# Stepwise substitutions in a minibinder against the minor tail protein

The target is the minor tail protein: MIDEIIQKLSDEIPRLKERVQGAVDFGKLVAGGQMPSSTFSAFVLPSGLSGRGVYSTTGAFTQEFEEAASIVLAIRSFDASGKQALDPMRELIMEVFRSLGGWAPSEDAPDVLRLLNGRLLSMQAGLLVYQLDFALTDQMRIAR

The starting binder is: MTIEEILEKYPSPDSQELIQAAKEFLEDRKKGISKKSQKKFKKVLEKALKRGNVSPSLIVDLFVLLANN

Modelled complex:
């Protein structure tokens, strides 16, 4: 799911280009203590699994689950407050939503990605950071 | 946000461990001698990312703090 999201966003959102990265590269950036080198950046992070409905039949255990990903969007701004990045961020959020919303990450996925929520994480020091959470419902069938 | 404000915002023990490692890295970097504390911070951060035991908002707050100091 994560790698498919990274590729999809990279392919479809020109202002992000090859600035869509995963958890390892995000960790390296944070550990280095440095600003992103690009005006626009996105980081795709796994954000958990949640158990859902359970179905037991003779010979099978089936459980639905929700797989979630967080898309951390960062825009560098020339003003110290970050306010000049608000309109570009709104546009970038909509581009991400148009790209991922209703899209199946694999042919085997029984569901499509849906937006769970979005929230502003930081607006200071010339950086605007926003988080979007997406999820899909999947299922696991275990022979018993 | 200051390091002190971040410490107050994220009281869990796993969050506190990560924040303390970031604080040591930041302090050492200001002195120009930070290779050891950066490696320690990286290890604690990678562990936290792998386990999922701290919120993404904490990681972003630390990112912004470190990038601007």
């Amino acid at each position: 799911m994560i790698d498919e999201i990274i590729q999809k966003l990279s392919d479809e959102i020109p202002r992000l280009k090859e600035r869509v990265q995963g958890a390892v590269d995000f960790g390296k950036l944070v550990a280095g203590g440095q600003m992103p080198s690009s005006t626009f950046s996105a980081f795709v992070l796994p954000s958990g699994l949640s158990g859902r409905g359970v179905y037991s039949t003779t010979g099978a255990f089936t459980q639905e689950f929700e797989e979630a990903a967080s898309i951390v969007l960062a825009i560098r701004s020339f003003d110290a407050s970050g306010k000049q990045a608000l309109d570009p961020m709104r546009e970038l959020i909509m581009e991400v939503f148009r790209s991922l919303g209703g899209w199946a990450p694999s042919e085997d996925a029984p569901d499509v990605l849906r937006l769970l929520n979005g929230r502003l994480l930081s607006m200071q020091a010339g950086l605007l950071v926003y988080q979007l959470d997406f999820a899909l419902t999947d299922q696991m069938r275990i022979a018993r | 946000m200051t390091i002190e404000e971040i410490l107050e915002k994220y009281p869990s023990p796993d969050s506190q461990e990560l924040i303390q490692a970031a604080k040591e890295f930041l302090e050492d970097r200001k002195k120009g001698i930070s290779k050891k504390s950066q490696k320690k911070f990286k290890k604690v951060l990678e562990k936290a990312l792998k386990r999922g035991n701290v919120s993404p908002s904490l990681i972003v707050d630390l990112f912004v703090l470190l990038a601007n100091n």

All structures and outcomes described here are predictions from a computational model, and none has been verified by measurement.

1. Once Ile59Leu is made in helix 4 of the binder, the interaction with the target is predicted to strengthen. Isoleucine rests against target Phe26 and Val30, while leucine keeps only Phe26. Elsewhere, binder Phe25 reaches target Gly33, binder Phe63 meets target Val129, and binder Asn68 forms a hydrogen bond to target Ser122, although contacts with target Gly27 and Leu121 and a hydrogen bond to the target Ala31 backbone disappear. Moving the side-chain branch away from the backbone may help the helix settle. Leu59 joins the parent sequence, the best design so far.

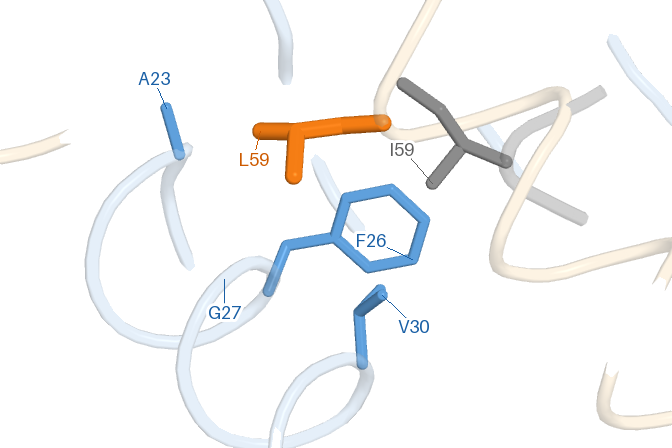
Ile59Leu, with the old side chain in gray, the new one in orange, and target Ala23, Phe26, Gly27 and Val30 in blue. Only one of the repeated predictions is pictured each time, with dashes for its possible hydrogen bonds; the discussion ignores those that don't recur across predictions.

2. Checked in silico, Arg29Tyr in binder helix 2 looks like a downgrade. Arginine donates a hydrogen bond to the backbone of target Gly33, whereas tyrosine finds no lasting partner. The rigid ring probably cannot reach this loop as the long, flexible arginine does, and new contacts elsewhere with target Gly27 and Val30 do not compensate. The parent sequence keeps Arg29.

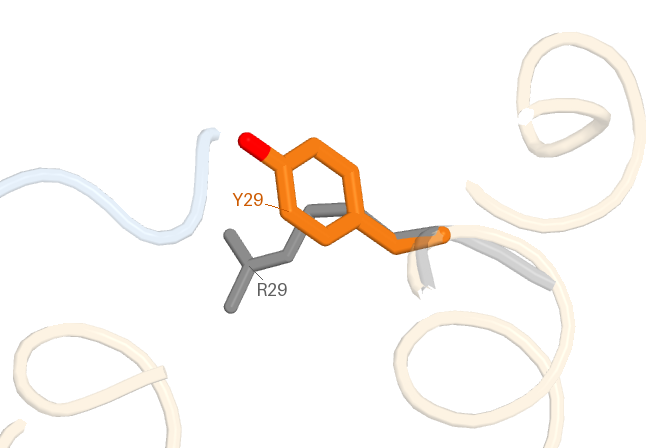
Arg29Tyr, with the old binder overlaid on the new pose and no target residue near enough to draw.

3. For Leu45Trp in binder helix 3, the predicted binding verdict is strongly unfavorable. Leucine lies against target Val30 and Ala31, and tryptophan keeps both while adding Gly27. The contacts alone do not explain the loss, though the large indole may fit poorly against the target helix. Touching more of the target need not improve a design, and the binder keeps Leu45.

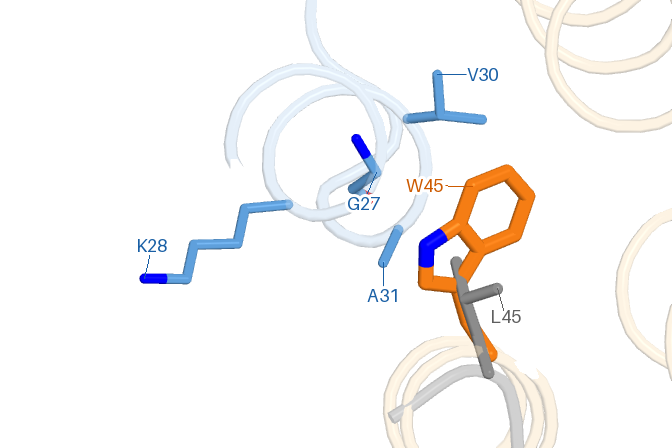
Binder Leu45Trp beside target Gly27, Lys28, Val30 and Ala31.

4. Relative to the parent sequence, Phe25Tyr in binder helix 2 is expected to bind worse. Phenylalanine sits against target Gly33, but tyrosine only grazes Ala31, Gly32 and Gly33. Binder Phe63 also loses target Val129, while contacts with target Gly27 and Leu121 return. Glycines expose a backbone surface on which a ring can rest, and the added hydroxyl may disturb that fit. Phe25 stays.

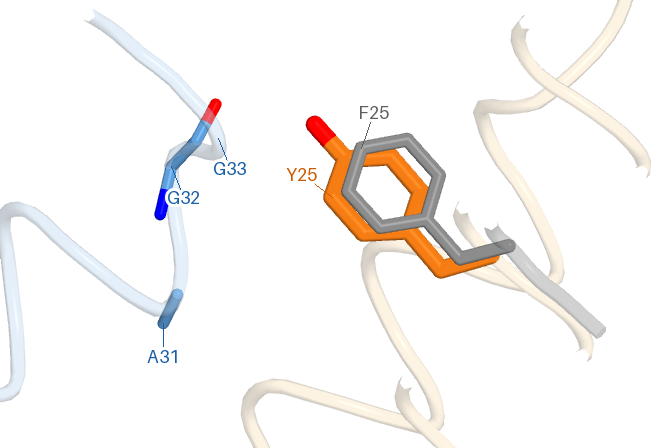
Phe25Tyr near target Ala31, Gly32 and Gly33.

5. Once Lys42Val is made in binder helix 3, the modelled interaction is severely undermined. Both side chains touch target Ala31, so the contacts offer no explanation. Valine branches next to the backbone, suits helices less well than lysine and carries no charge, any of which could matter. The substitution is discarded.

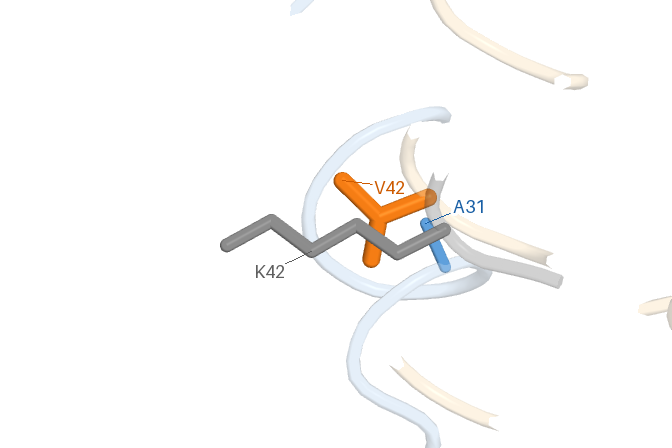
Lys42Val next to target Ala31.

6. In silico, Ala67Glu in binder helix 4 comes out as a downgrade. Alanine just brushes target Met35 and Leu127. Glutamate makes fuller contact with Leu127, but binder Phe63 loses target Pro36. A likely cost is placing a carboxylate among nonpolar side chains, which cannot replace its interactions with water. The parent sequence is unchanged.

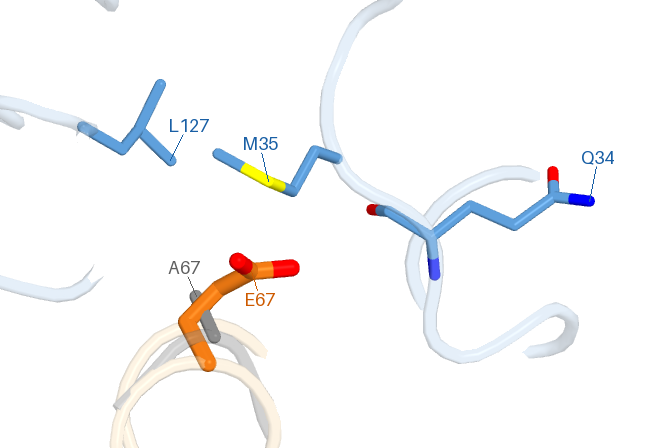
Ala67Glu with target Gln34, Met35 and Leu127.

7. Looking at Gln38Arg in binder helix 3, the computed binding verdict is neutral. Glutamine forms a hydrogen bond to the backbone of target Gly32, which arginine merely skims. Giving up this bond at no evident cost suggests that it contributes little, as is common when water can take a polar partner's place. With nothing gained, Gln38 stays.

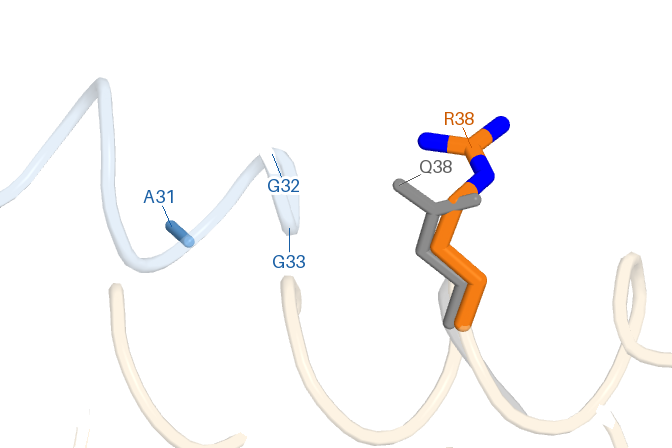
Gln38Arg alongside target Ala31, Gly32 and Gly33.

8. Compared with the parent sequence, Leu66Ala in binder helix 4 is predicted to bind worse. Leucine lightly touches target Val30 and Gly33, and the shorter alanine makes no sustained contact. Even a marginal hydrophobic contact may help shield the interface or support neighboring binder side chains. Leu66 is retained.

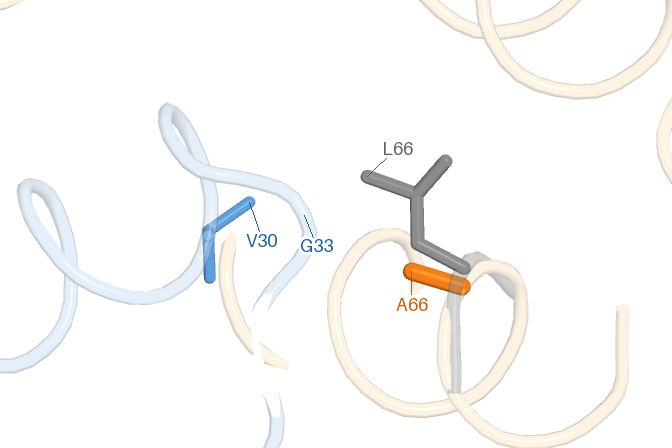
Leu66Ala with target Val30 and Gly33.

9. With Val64Met made in binder helix 4, the predicted interaction is weakened. Valine rests on target Leu121, whereas methionine extends to Gln124 and the binder shifts position. Contacts form with target Gly27 and Gln131, and binder Val60 takes over target Leu121 but leaves target Phe26. Binder Phe25 and Arg29 both lose their hold on target Gly33. The new contact on the target strand seems to come at the expense of this loop, and Val64 stays.

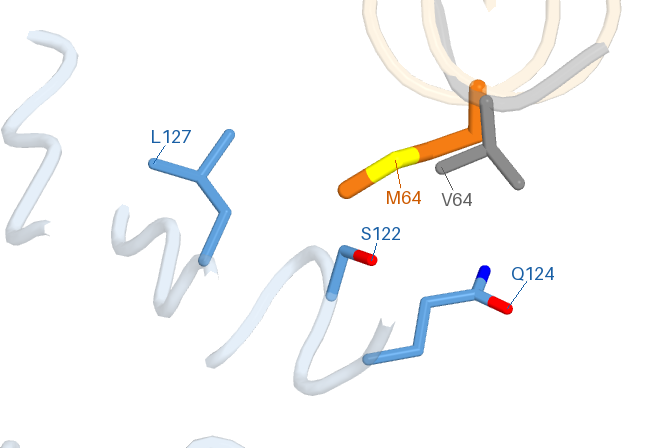
Val64Met near target Ser122, Gln124 and Leu127, with the old binder overlaid on the new pose.

10. Checked computationally, Leu59Tyr in binder helix 4 looks like a change for the worse. Tyrosine meets target Phe26 as leucine does, but the binder moves, gaining contacts with target Ala23, Gly27 and Leu121. As in step 9, binder Phe25 and Arg29 release target Gly33, and binder Val60 leaves target Phe26. The ring may be too bulky for the parent arrangement, so Leu59 remains.

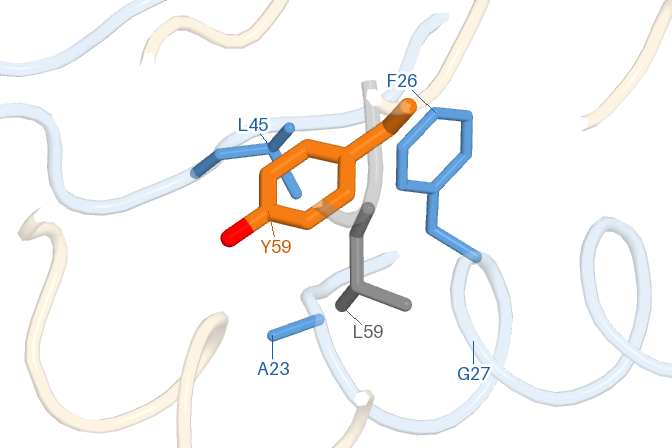
Leu59Tyr among target Ala23, Phe26, Gly27 and Leu45.

11. For Leu45Asn in binder helix 3, the modelled binding verdict is unfavorable. Asparagine keeps target Ala31 and forms a hydrogen bond to the Gly27 backbone, but gives up Val30. Binder Phe63 and Ala67 gain target Met35, while Phe63 loses target Leu29. The new bond apparently does not repay the lost nonpolar packing. Together with step 3, this suggests a medium-sized hydrophobic residue fits best, and the binder keeps Leu45.

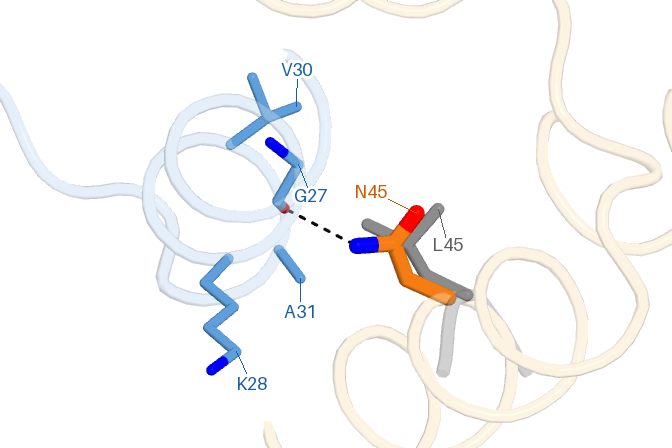
Binder Leu45Asn beside target Gly27, Lys28, Val30 and Ala31.

12. Relative to the parent sequence, Ala67Val in binder helix 4 is expected to bind better. Where alanine hardly reaches target Met35 and Leu127, valine nestles against both. Its extra methyl groups plausibly fill a small hydrophobic gap without the charge that glutamate brings in step 6. Val67 is carried forward alongside Leu59.

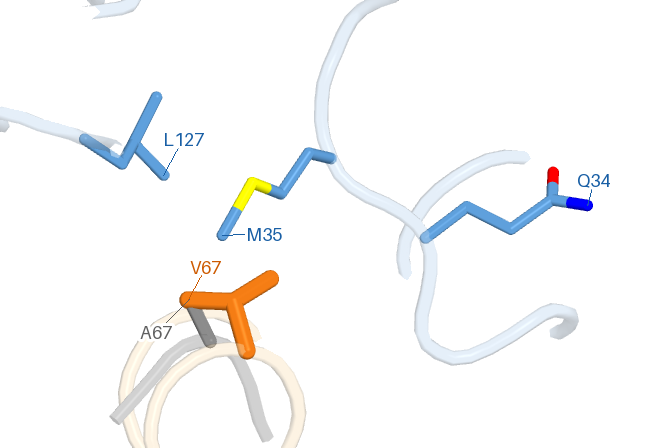
Ala67Val with target Gln34, Met35 and Leu127.

13. Once Lys42Arg is made in binder helix 3, the predicted interaction stays about as strong as in the parent sequence. Arginine touches target Ala31 just as lysine does, and binder Val64 picks up target Leu121. Set against valine in step 5, this suggests that the position prefers a long, positively charged, helix-friendly residue, though these properties are not tested separately. The parent sequence keeps Lys42.

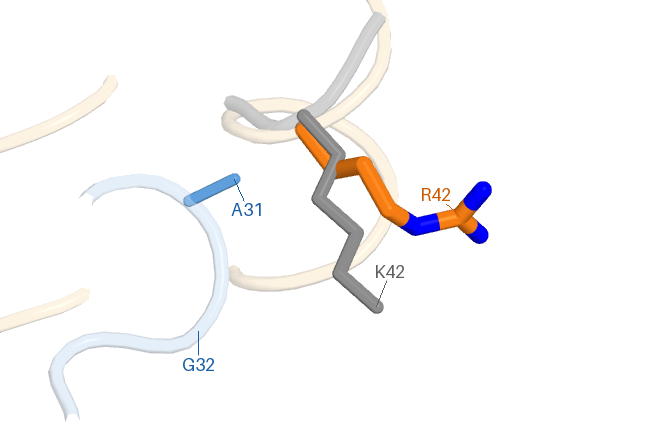
Lys42Arg next to target Ala31 and Gly32.

14. Checked in silico, Val67Leu in binder helix 4 looks like a major downgrade. Leucine still contacts target Met35 and Leu127, but binder Phe25 loses target Gly32 and binder Leu59 loses target Val30. A space that alanine underfills and valine fits may be overfilled by leucine, loosening other parts of the interface. Val67 stays.

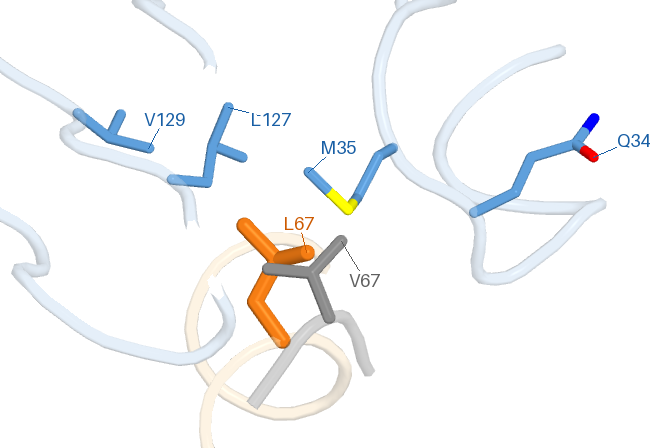
Val67Leu among target Gln34, Met35, Leu127 and Val129.

15. Looking at Pro56Ala in binder helix 4, the predicted binding verdict is favorable. Proline leans on target Leu45, and alanine keeps that contact while adding Ser47 on the target strand. Removing the proline ring frees the backbone, which may let this end of the helix sit more comfortably against the target. Ala56 joins Leu59 and Val67 in the parent sequence.

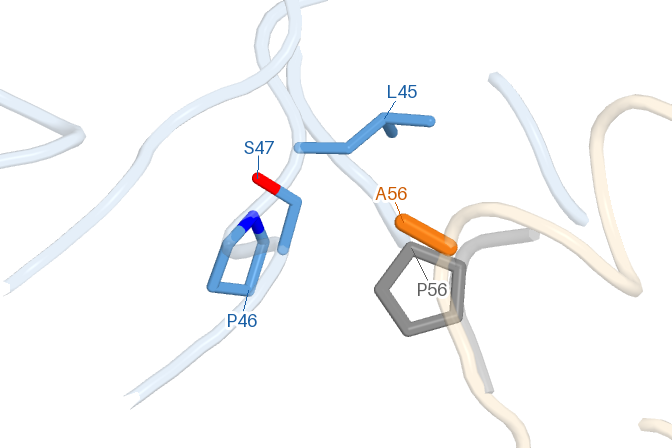
Pro56Ala beside target Leu45, Pro46 and Ser47.

16. Against the parent sequence, Leu62Pro in binder helix 4 is predicted to bind far worse. Either residue only grazes target Val30. Elsewhere, hydrogen bonds appear to the backbones of target Ala31 and Pro46, along with a contact to Ala23, while binder Phe25 loses target Gly32, binder Leu45 loses target Val30, and binder Asn68 loses its backbone hydrogen bond to target Gln124. Proline lacks the amide hydrogen needed within a helix, so it probably distorts this one. Leu62 is retained.

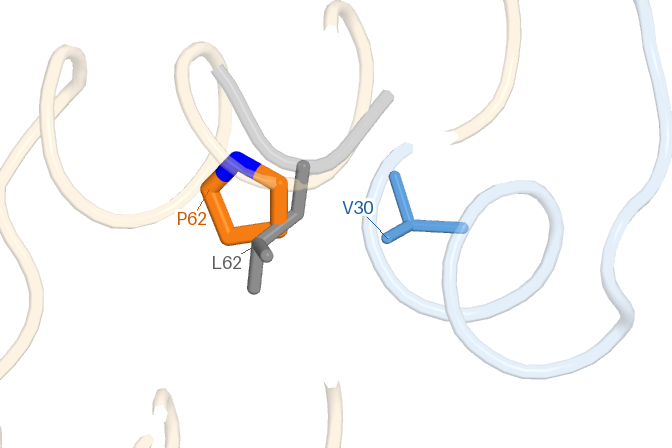
Leu62Pro near target Val30.

17. Once Val64Tyr is made in binder helix 4, the computed interaction is greatly weakened. In the current parent sequence, valine lies against target Ser122. Tyrosine keeps that contact, reaches Gln124 and forms a hydrogen bond to its backbone, while binder Leu49 gains target Ala23. However, binder Phe25 leaves target Gly32 and Gly33, and the bond from binder Arg29 to Gly33 breaks. The ring may lever helix 2 off the target loop, and the substitution is dropped.

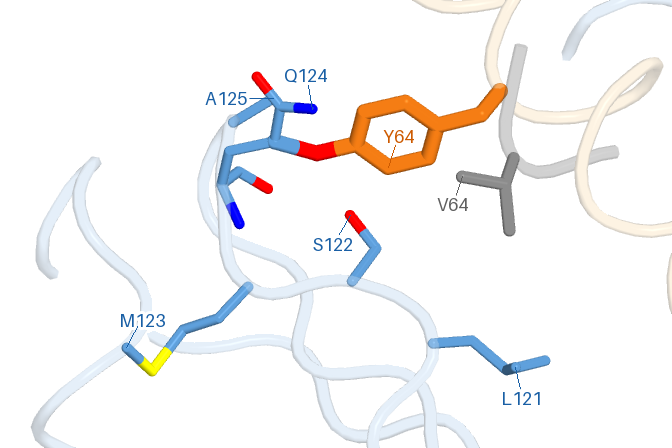
Val64Tyr along target Leu121, Ser122, Met123, Gln124 and Ala125.

18. In silico, Val64Asn in binder helix 4 looks like a large downgrade. Asparagine replaces valine's packing against target Ser122 with a hydrogen bond and also touches Gln124. Contacts appear with target Ala23, Gln34 and Met35, but binder Phe25 and Arg29 again lose the Gly32–Gly33 stretch. Asparagine is close to valine in size, so bulk alone cannot explain this position. Methionine, tyrosine and asparagine all engage target Gln124 while Gly33 is released, suggesting that compact, nonpolar valine best allows the binder to hold both strand and loop. Val64 stays.

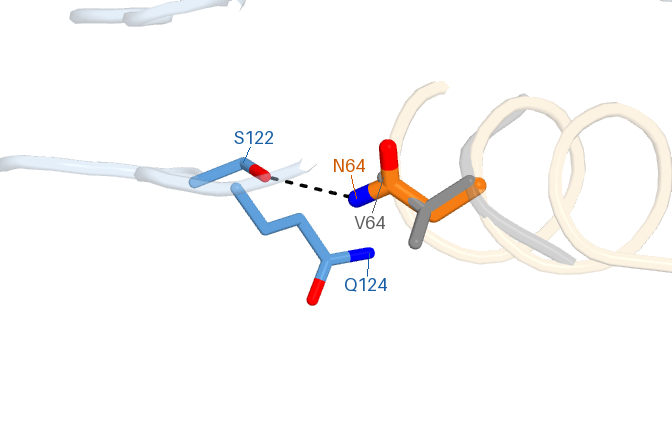
Val64Asn with target Ser122 and Gln124, the old binder overlaid on the new pose.

The best design overall combines Pro56Ala, Ile59Leu and Ala67Val. It is predicted to bind far better than the starting binder, and its interface is modelled with confidence.

Its sequence is: MTIEEILEKYPSPDSQELIQAAKEFLEDRKKGISKKSQKKFKKVLEKALKRGNVSASLLVDLFVLLVNN

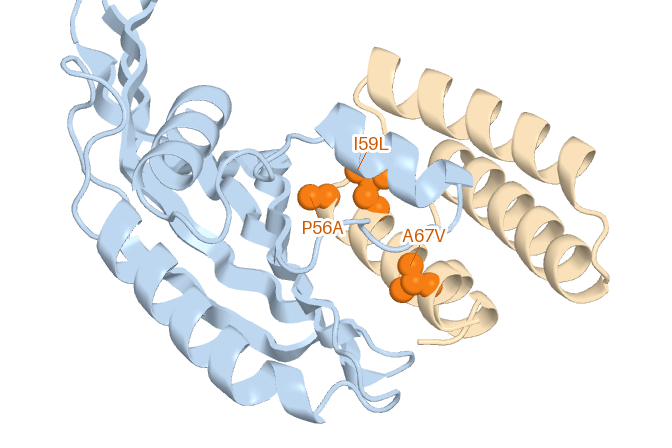
The final complex, with the target in pale blue, the binder in pale orange, and the side chains that differ from the start as orange spheres.

For this target, the predictions favor a mostly nonpolar face on binder helix 4, with closely matched side-chain sizes. Binder Leu59, Val60, Phe63 and Leu66 cover the patch around target Phe26 and Val30. Position 56 favors a small alanine beside target Leu45 and Ser47, while valine is preferred both at position 64, beside target Ser122, and at position 67, against target Met35 and Leu127. Binder Asn68 adds hydrogen bonds to target Ser122 and Gln124.

On binder helix 3, the favored arrangement has Phe41 and a medium-sized hydrophobic Leu45 against target Val30 and Ala31, with lysine or arginine at position 42. Position 38 accepts glutamine or arginine. On helix 2, the predictions favor the plain aromatic ring of Phe25 over target Gly32 and Gly33, and the long hydrogen-bond donor Arg29 reaching the Gly33 backbone. The roles of binder Phe41, Val60, Phe63 and Asn68 rest on modelled contacts alone, since no step alters them.

The predictions disfavor bulky rings at binder positions 45 and 59, a polar residue at 45, valine at 42, glutamate or leucine at 67, truncation at 66, and proline in the middle of helix 4. They also repeatedly disfavor substitutions that gain local contacts or hydrogen bonds while the binder loses its hold on target Gly32 and Gly33.